Mutating a nanobody against ribosomal protein uS8

The target is the bacterial small ribosomal subunit protein uS8.

Target sequence: MLDTISDMLTRIRNAQMAGHEEVEIPFSKLKLAIAKILEEKNFIESVEKDGEGTGKKVRIQLKYENISNNKRVPFIKGIRRVSREGQRIYAKKSEIKSVKNGYGFSVVSTSRGVMTGESARKNGLGGEVICEVW

Starting nanobody, numbered sequentially along the chain: QVQLQESGGGLVQAGGSLRLSCAASGSILRILGGGWYRQAPGKEREQVAGIDSDGNTTYADSVKGRFTISRDNDTVYLQMNSLKPEDTAVYYCAAFLGIDSDEYSWEEYWGQGTQVTVSS

Predicted complex (target, then binder):
């Protein structure tokens, strides 16, 4: 079975490369949760669940960096897929590392839900490290 | 240290052609995709072409039919045909490089720019 989270991240990359305003991703609760973290960190403009039934999608409005007078470059500079099919990576709260010296963040799946690595550490939680974004 | 090296710019008469190349050096990482951007004096930087890891391409309306983007593992190319004075700009390469052994992890890098001047 293909790694569906890696498919989500690839769709985001390709849409940014093409300069698209938005990207649609097949819905899952985990994908929506990851996208909500991106929104909370202001790495995307917005996210919503769209559609019903088997046609449900995660619809992301992509963010581009404006440098004087609407110069557009992608806001997300890079993504690392940490856990993947066949190799799950777990970290205790003390093992959760800073990403890009604090300019990025990790996404961690904990017993209390999906959150940033910093939030997990502050709440005394470890979990599966899904990806790093910067 | 990874660096993108742009080449192929220069002066050409209207109606002429140039081929821009953008190669990653100082790294064994492969190019997953890329794009070309341009900025004329006093204008905003705009994307003129993009290509993803599946080979899907996009083009600005102003260059459709004249420019062709392509890539291999090492290089992103822009073939520019039927050049017009309005195409005069600094052209910047952006490339998405794989940062792990898989194709899912990536980081975007930029070149320094190469001047393209189209005389009438």
């Amino acid at each position: 079975m293909l790694d569906t989270i890696s498919d989500m991240l690839t769709r985001i990359r390709n849409a940014q490369m093409a300069g698209h305003e938005e990207v649609e991703i097949p819905f899952s609760k985990l994908k929506l949760a990851i996208a909500k973290i991106l929104e909370e960190k202001n790495f995307i403009e917005s996210v919503e669940k769209d559609g019903e039934g088997t046609g449900k999608k995660v619809r992301i409005q992509l963010k581009y960096e404006n440098i004087s007078n609407n110069k557009r470059v992608p806001f997300i500079k890079g993504i690392r897929r940490v856990s993947r099919e066949g190799q799950r990576i777990y970290a205790k709260k003390s093992e959760i590392k800073s990403v890009k010296n604090g300019y990025g963040f990790s996404v961690v799946s904990t017993s209390r839900g999906v959150m940033t690595g910093e939030s997990a550490r502050k709440n005394g939680l470890g979990g599966e490290v899904i990806c790093e974004v910067w | 240290q990874v660096q993108l090296q742009e080449s192929g710019g220069g002066l050409v008469q209207a109606g002429g052609s140039l081929r821009l190349s953008c190669a990653a050096s100082g790294s064994i990482l492969r190019i997953l995709g890329g794009g070309w951007y341009r900025q004329a004096p006093g204008k905003e930087r705009e994307q003129v072409a993009g290509i993803d890891s599946d080979g899907n391409t996009t083009y600005a309306d102003s260059v459709k039919g004249r420019f062709t983007i392509s890539r291999d593992n090492d290089t992103v190319y822009l073939q520019m045909n039927s050049l017009k004075p309005e195409d005069t700009a600094v052209y910047y390469c952006a490339a998405f490089l794989g940062i792990d052994s898989d194709e899912y992890s990536w980081e975007e890098y930029w070149g320094q720019g190469t001047q393209v001047t189209v005389s009438s």

All structures and binding effects described here are predicted by computation, and none has been measured.

Round 1 tries L32Y+D52G+D54N. Of the starting sequence and this variant, the better predicted binder is the starting sequence, by far. Before the change, the binder's Leu32 in CDR1 rests against target Arg13, while in CDR2 Asp52 lies against target Asn14 and Asp54 grazes it. The variant cannot be placed reliably on the target. Crowding by tyrosine or loss of the Asp52 side chain could be responsible, but the mutations are not separated. The starting nanobody remains the parent sequence, the best design so far, on which the next round builds.

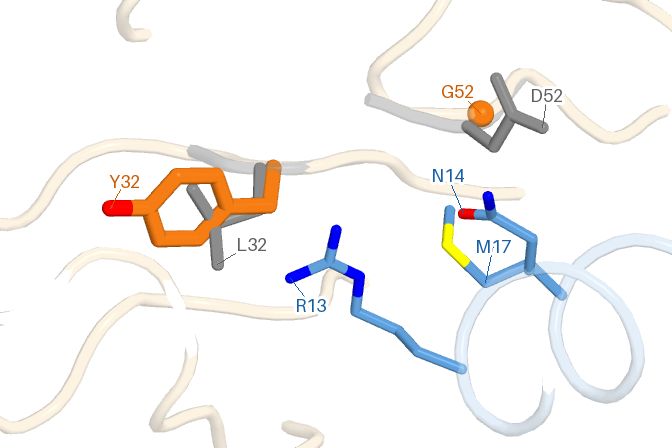
L32Y and D52G near target Arg13, Asn14 and Met17, with old side chains in gray, new ones in orange and target residues in blue. In every panel, a dashed line is a polar contact in that particular model; the discussion ignores those that don't recur across predictions.

In round 2 the binder is changed by E108R, with no net effect on predicted binding. Glu108 in the binder's CDR3 touches target Pro74 and forms a backbone-to-backbone hydrogen bond with target Lys77. Arginine keeps both, adds a hydrogen bond to the Pro74 backbone and leans on Lys77. A close approach of positive charges, binder Arg45 and target Lys71, also disappears. Extra contacts need not make a better design, and the mutation is not kept.

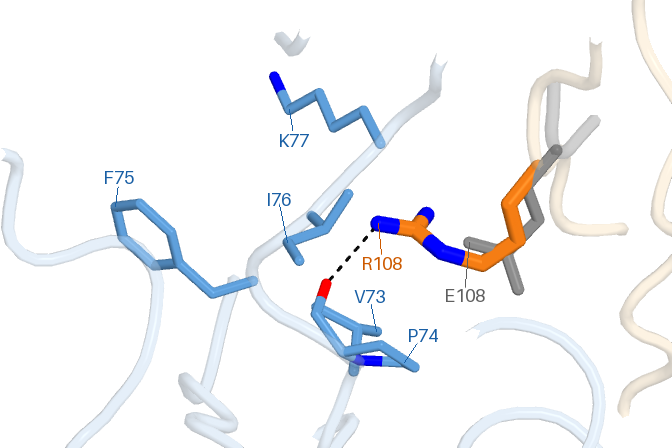
E108R beside the target stretch from Val73 to Lys77.

In round 3, S105E appears to impair modelled binding severely. The binder's Ser105 sits against target Arg80 and hydrogen bonds to the backbone of target Arg81. An acid might seem to suit these arginines, yet the variant finds no dependable binding position. The site probably needs a short side chain that can bond to the backbone. Serine stays.

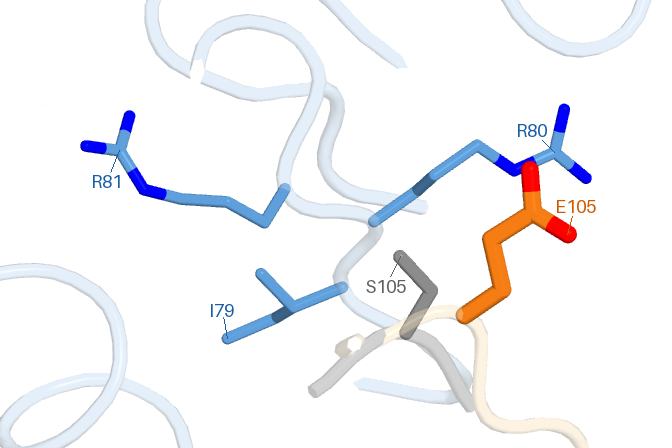
S105E with target Ile79, Arg80 and Arg81.

Round 4 introduces N56R+Y104F+E108I, which, if tested, should come out ahead of the parent sequence. Binder position 56 makes no lasting contact in either form, and Phe104 lies against target Ser6 as tyrosine did. Ile108 retains the contact with target Pro74 and the backbone bond to target Lys77, and now packs against that lysine too. A nonpolar side chain plausibly suits the proline ring and the lysine's hydrocarbon stem, though no single mutation can take the credit. All three enter the parent sequence.

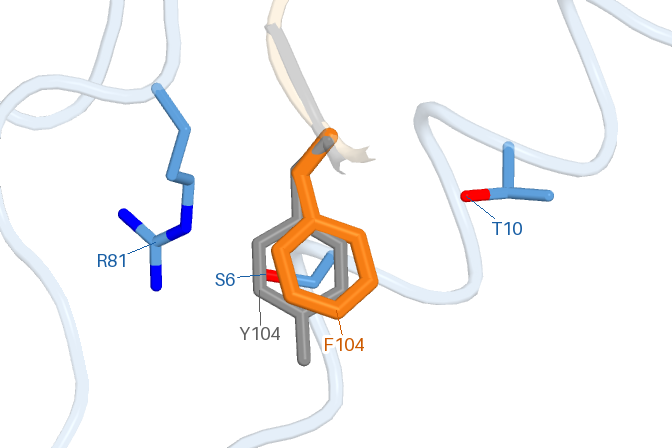
Y104F with target Ser6, Thr10 and Arg81.

When introduced in round 5, E103Q+W106Q is predicted to impair binding greatly. The binder's Trp106 spreads across target Arg13, Ile76, Gly78 and Ile79 and pairs its backbone with that of Ile79, while the backbone of binder Glu103 bonds to Arg13. No credible complex emerges for the variant, and it is dropped. The tryptophan is the likelier loss, since glutamine can supply the same backbone bonds but not a broad aromatic face.

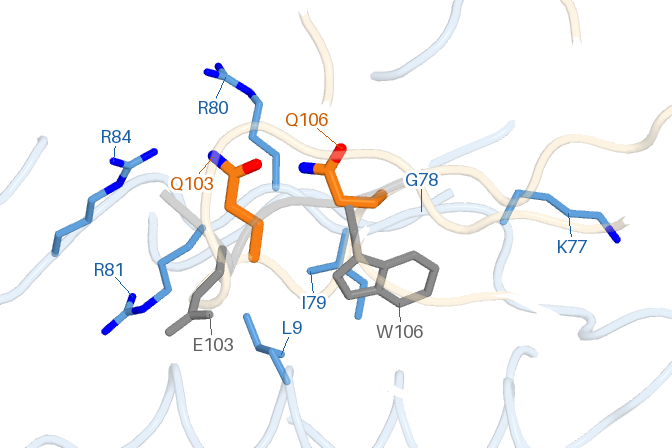
W106Q and E103Q, laid onto the earlier design's pose, with target Leu9, Lys77 to Arg81, and Arg84.

As a result of G33V+I51L in round 6, predicted affinity decreases sharply. Binder Gly33 and Ile51 only brush target Met17, and the variant has no trustworthy placement, so the contacts explain little. Valine may lack room where glycine fits, or either mutation may disturb the nanobody's own packing. The parent sequence stands.

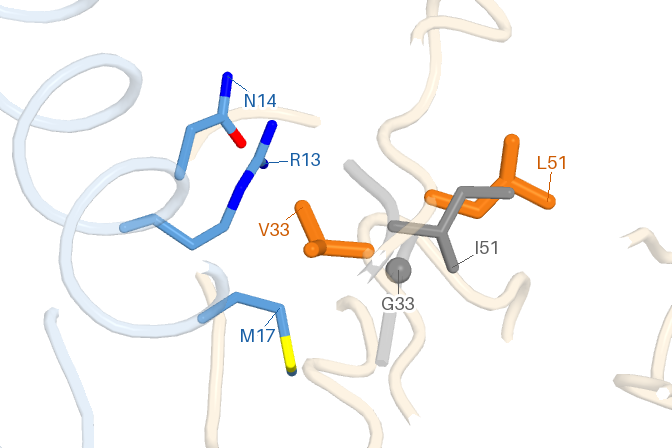
G33V and I51L with target Arg13, Asn14 and Met17.

Round 7 compares S53A+F104W+I108V with the parent sequence, and the parent is the better predicted binder. The binder's Trp104 reaches target Arg81 as well as Ser6. However, Ala53 lacks the hydroxyl with which serine bonds to target Arg13, and the shorter Val108 keeps its backbone bond but no longer packs against target Pro74 and Lys77. These losses may outweigh anything the larger ring offers. None of the mutations is retained.

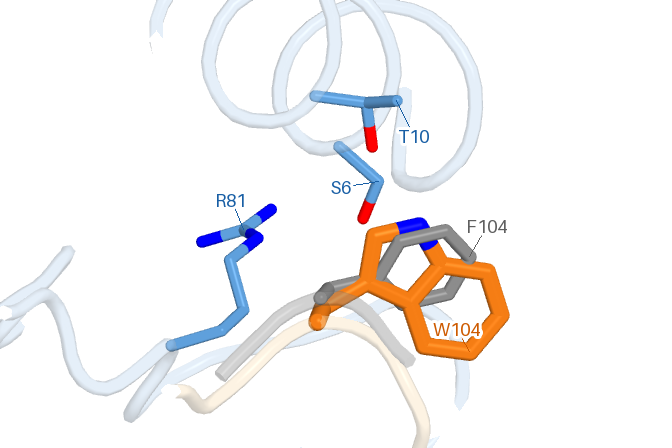
F104W with target Ser6, Thr10 and Arg81.

In round 8 the binder is changed by F96Y, and computed binding is enhanced. Phe96 in its CDR3 lies against target Arg13 and Met17. Tyrosine preserves that packing and also touches and hydrogen bonds to target Gln16. Because only a hydroxyl is added, this new polar contact is the natural explanation. Tyr96 is carried forward.

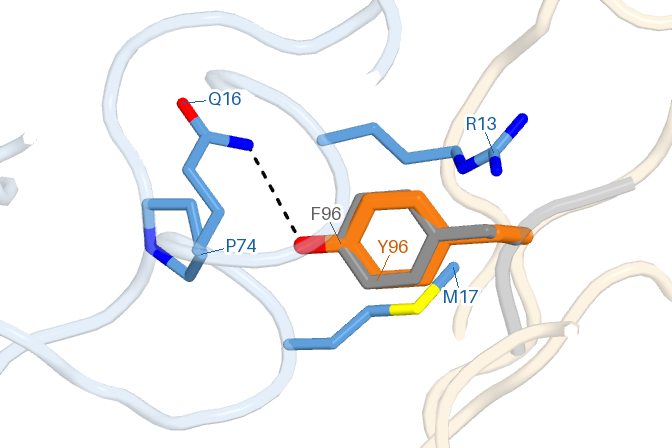
F96Y with target Arg13, Gln16, Met17 and Pro74.

In round 9, I28N appears to leave predicted binding about the same. Neither isoleucine nor asparagine at this position in the binder's CDR1 holds a contact with the target, which probably explains why the change in polarity matters so little. The parent sequence keeps Ile28.

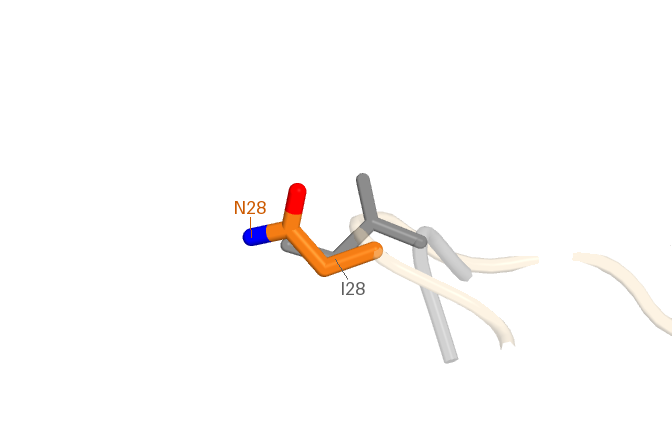
I28N, with no target residue near enough to be drawn.

Round 10 brings I31V+E103P, which is expected to come out ahead of the parent sequence. Binder position 31 has no persistent target contact before or after. Pro103 gives up the backbone hydrogen bond that glutamate made to target Arg13, but its neighbor, binder Asp102, gains a salt bridge to target Arg81. Proline restricts the backbone and may hold CDR3 in a shape that presents the aspartate well. Both mutations are adopted.

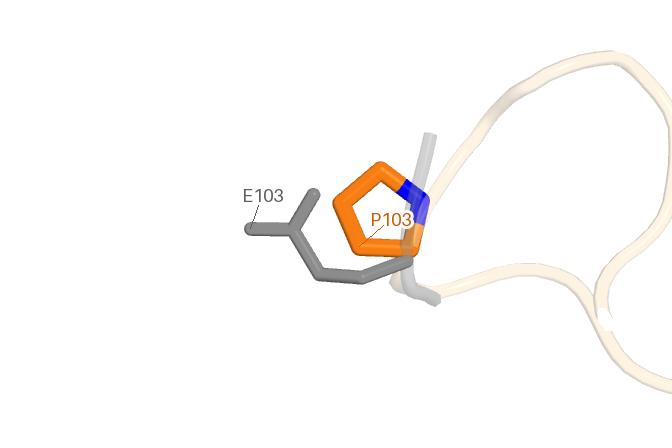
E103P, with no target residue near enough to be drawn.

When introduced in round 11, L32D+Y96R+S105D greatly impairs modelled binding. In the parent sequence, Leu32 skims target Arg13 and Met17, Tyr96 packs against both and bonds to target Gln16, and Ser105 bonds to the backbone of target Arg81. The variant settles into no reliable complex and is discarded. Binder Arg96 would bring a positive charge beside target Arg13, and Asp105 recalls the acid tried in round 3, so either could contribute.

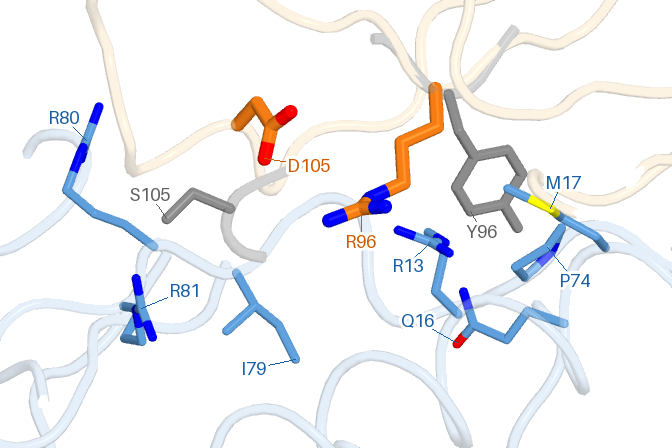
Y96R and S105D, laid onto the earlier design's pose, with target Arg13, Gln16, Met17, Arg80 and Arg81.

With L32W+G33N+G50W in round 12, computed affinity falls steeply. All three binder positions had only glancing contacts. Now Trp32 presses on target Arg13, Asn33 grazes it and Trp50 covers target Met17. Meanwhile binder Gln47 loses its hydrogen bond to the backbone of target Gly19, binder Asp52 leaves target Asn14, and binder Ser53 loses its bond to Arg13. The added bulk seems to displace existing contacts along the target helix, and the parent sequence is retained.

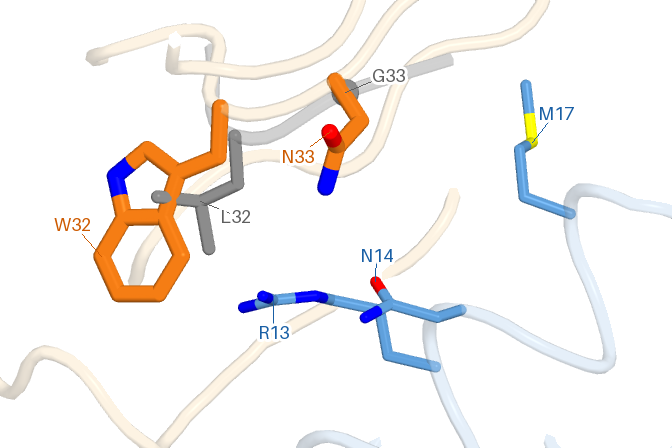
L32W and G33N with target Arg13, Asn14 and Met17.

Round 13 makes the reversion Y96F. Of the two sequences, the parent is predicted to bind better. The binder's Phe96 touches target Arg13, Gln16 and Met17 but cannot hydrogen bond to Gln16, and binder Asp102 loses its salt bridge to target Arg84. This agrees with round 8 on the value of the hydroxyl, and Tyr96 stays.

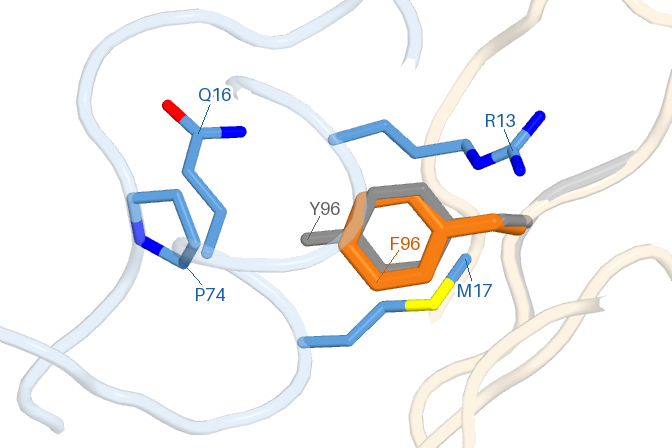
Y96F with target Arg13, Gln16, Met17 and Pro74.

In round 14 the binder is changed by Y96F+P103E, and a large predicted impairment follows. The bond to target Gln16 is lost again. Binder Glu103 recovers its backbone bond to target Arg13, but the salt bridge from binder Asp102 to target Arg81 breaks. The setback exceeds that of Y96F alone, suggesting that proline contributes in its own right. Neither reversion is kept.

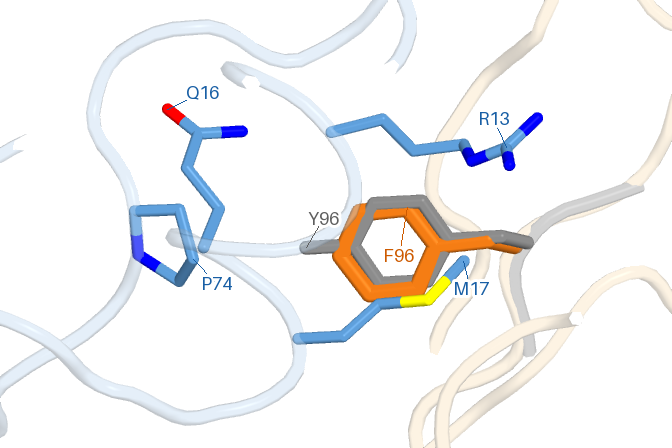
Y96F, one of the paired mutations, with target Arg13, Gln16, Met17 and Pro74.

In round 15, S53D+F104L+S105G appears to weaken computed binding greatly. Binder Asp53 turns a hydrogen bond with target Arg13 into a salt bridge, and Leu104 touches target Ser6 and Arg81, as Phe104 does by this stage. Gly105, however, loses serine's bond to the Arg81 backbone and only skims that strand. Binder Asp100 stops packing against target Arg80, and binder Asp102 loses its bridge to Arg81. New contacts from binder Trp106 to the backbone of target Leu9 and from binder Glu107 to target Gly78 do not compensate. Glycine may loosen CDR3, though its effect is not isolated. The parent sequence is unchanged.

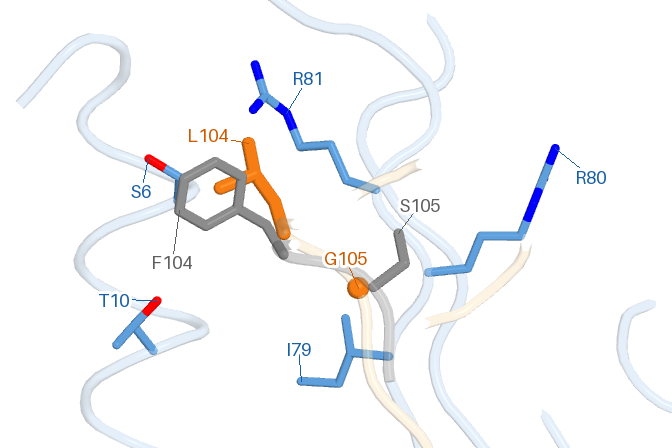
F104L and S105G with target Ser6, Thr10 and Ile79 to Arg81.

Round 16 tries Y96F+P103E+F104Y, which, if tested, should come out far behind the parent sequence. Binder Phe96 lacks the bond to target Gln16, Glu103 only grazes target Arg13, and Tyr104 touches target Ser6 but not Arg81. Binder Asp100 and Asp102 again lose, respectively, their packing against target Arg80 and their bridge to Arg81. The first two reversions are already very costly together, so the share of F104Y is unclear. The variant is set aside.

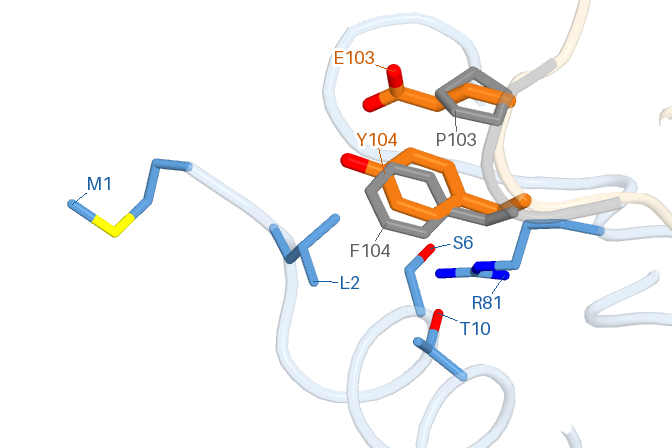
F104Y and P103E with target Met1, Leu2, Ser6, Thr10 and Arg81.

When introduced in round 17, G34Y+I99K is predicted to impair binding severely. Binder Gly34 lightly touches target Met17, and binder Ile99 nestles against target Arg80 and Trp134. The variant cannot be positioned with confidence and is not kept. Lysine may be repelled by Arg80, and tyrosine may not fit in the space of a glycine.

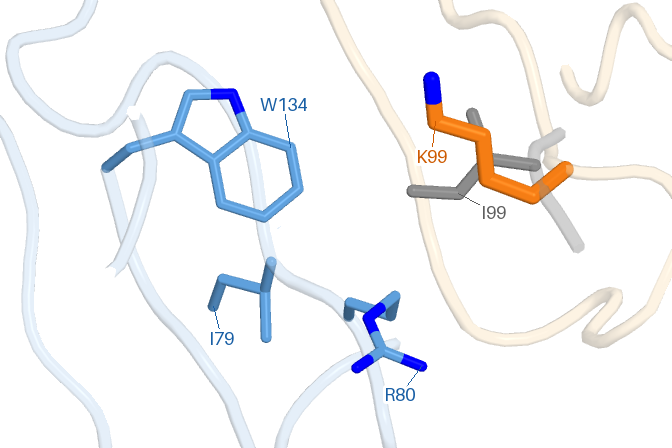
I99K with target Ile79, Arg80 and Trp134.

The best design overall is the parent sequence established in round 10, carrying I31V+N56R+F96Y+E103P+Y104F+E108I. It is predicted to bind far better than the starting nanobody, with moderate confidence in the modelled interface.

Final sequence: QVQLQESGGGLVQAGGSLRLSCAASGSILRVLGGGWYRQAPGKEREQVAGIDSDGRTTYADSVKGRFTISRDNDTVYLQMNSLKPEDTAVYYCAAYLGIDSDPFSWEIYWGQGTQVTVSS

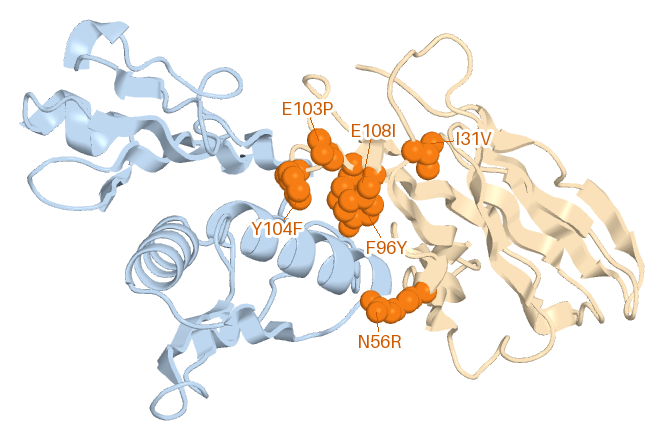
The whole final complex, with the target in pale blue, the binder in pale orange and side chains that differ from the start as orange spheres.

The predictions favor a binder whose CDR3 carries most of the interface, pairing its backbone with target Lys77 and Ile79. They favor the broad ring of binder Trp106 across that strand, and tyrosine at 96 to pack against target Arg13 and Met17 while bonding to Gln16. Binder position 105 suits a small serine and 103 a rigid proline. Nonpolar side chains fit at 99, 104 and 108, although that evidence comes from combined mutations. Binder acids meet the target's positive charges: Asp100 pairs with Arg80, Asp102 with Arg81 and Arg84, and Glu107 with Lys100. Outside CDR3, binder Gln47, Asp52 and Ser53 add polar side chains along the target helix and the loop that follows it.

The predictions disfavor an acid at binder position 105, despite the nearby target arginines, and removal of the Tyr96 hydroxyl. Less directly, they argue against replacing Trp106, putting positive charge at 96 or 99, and adding bulk at Leu32 or at binder glycines 33, 34 and 50.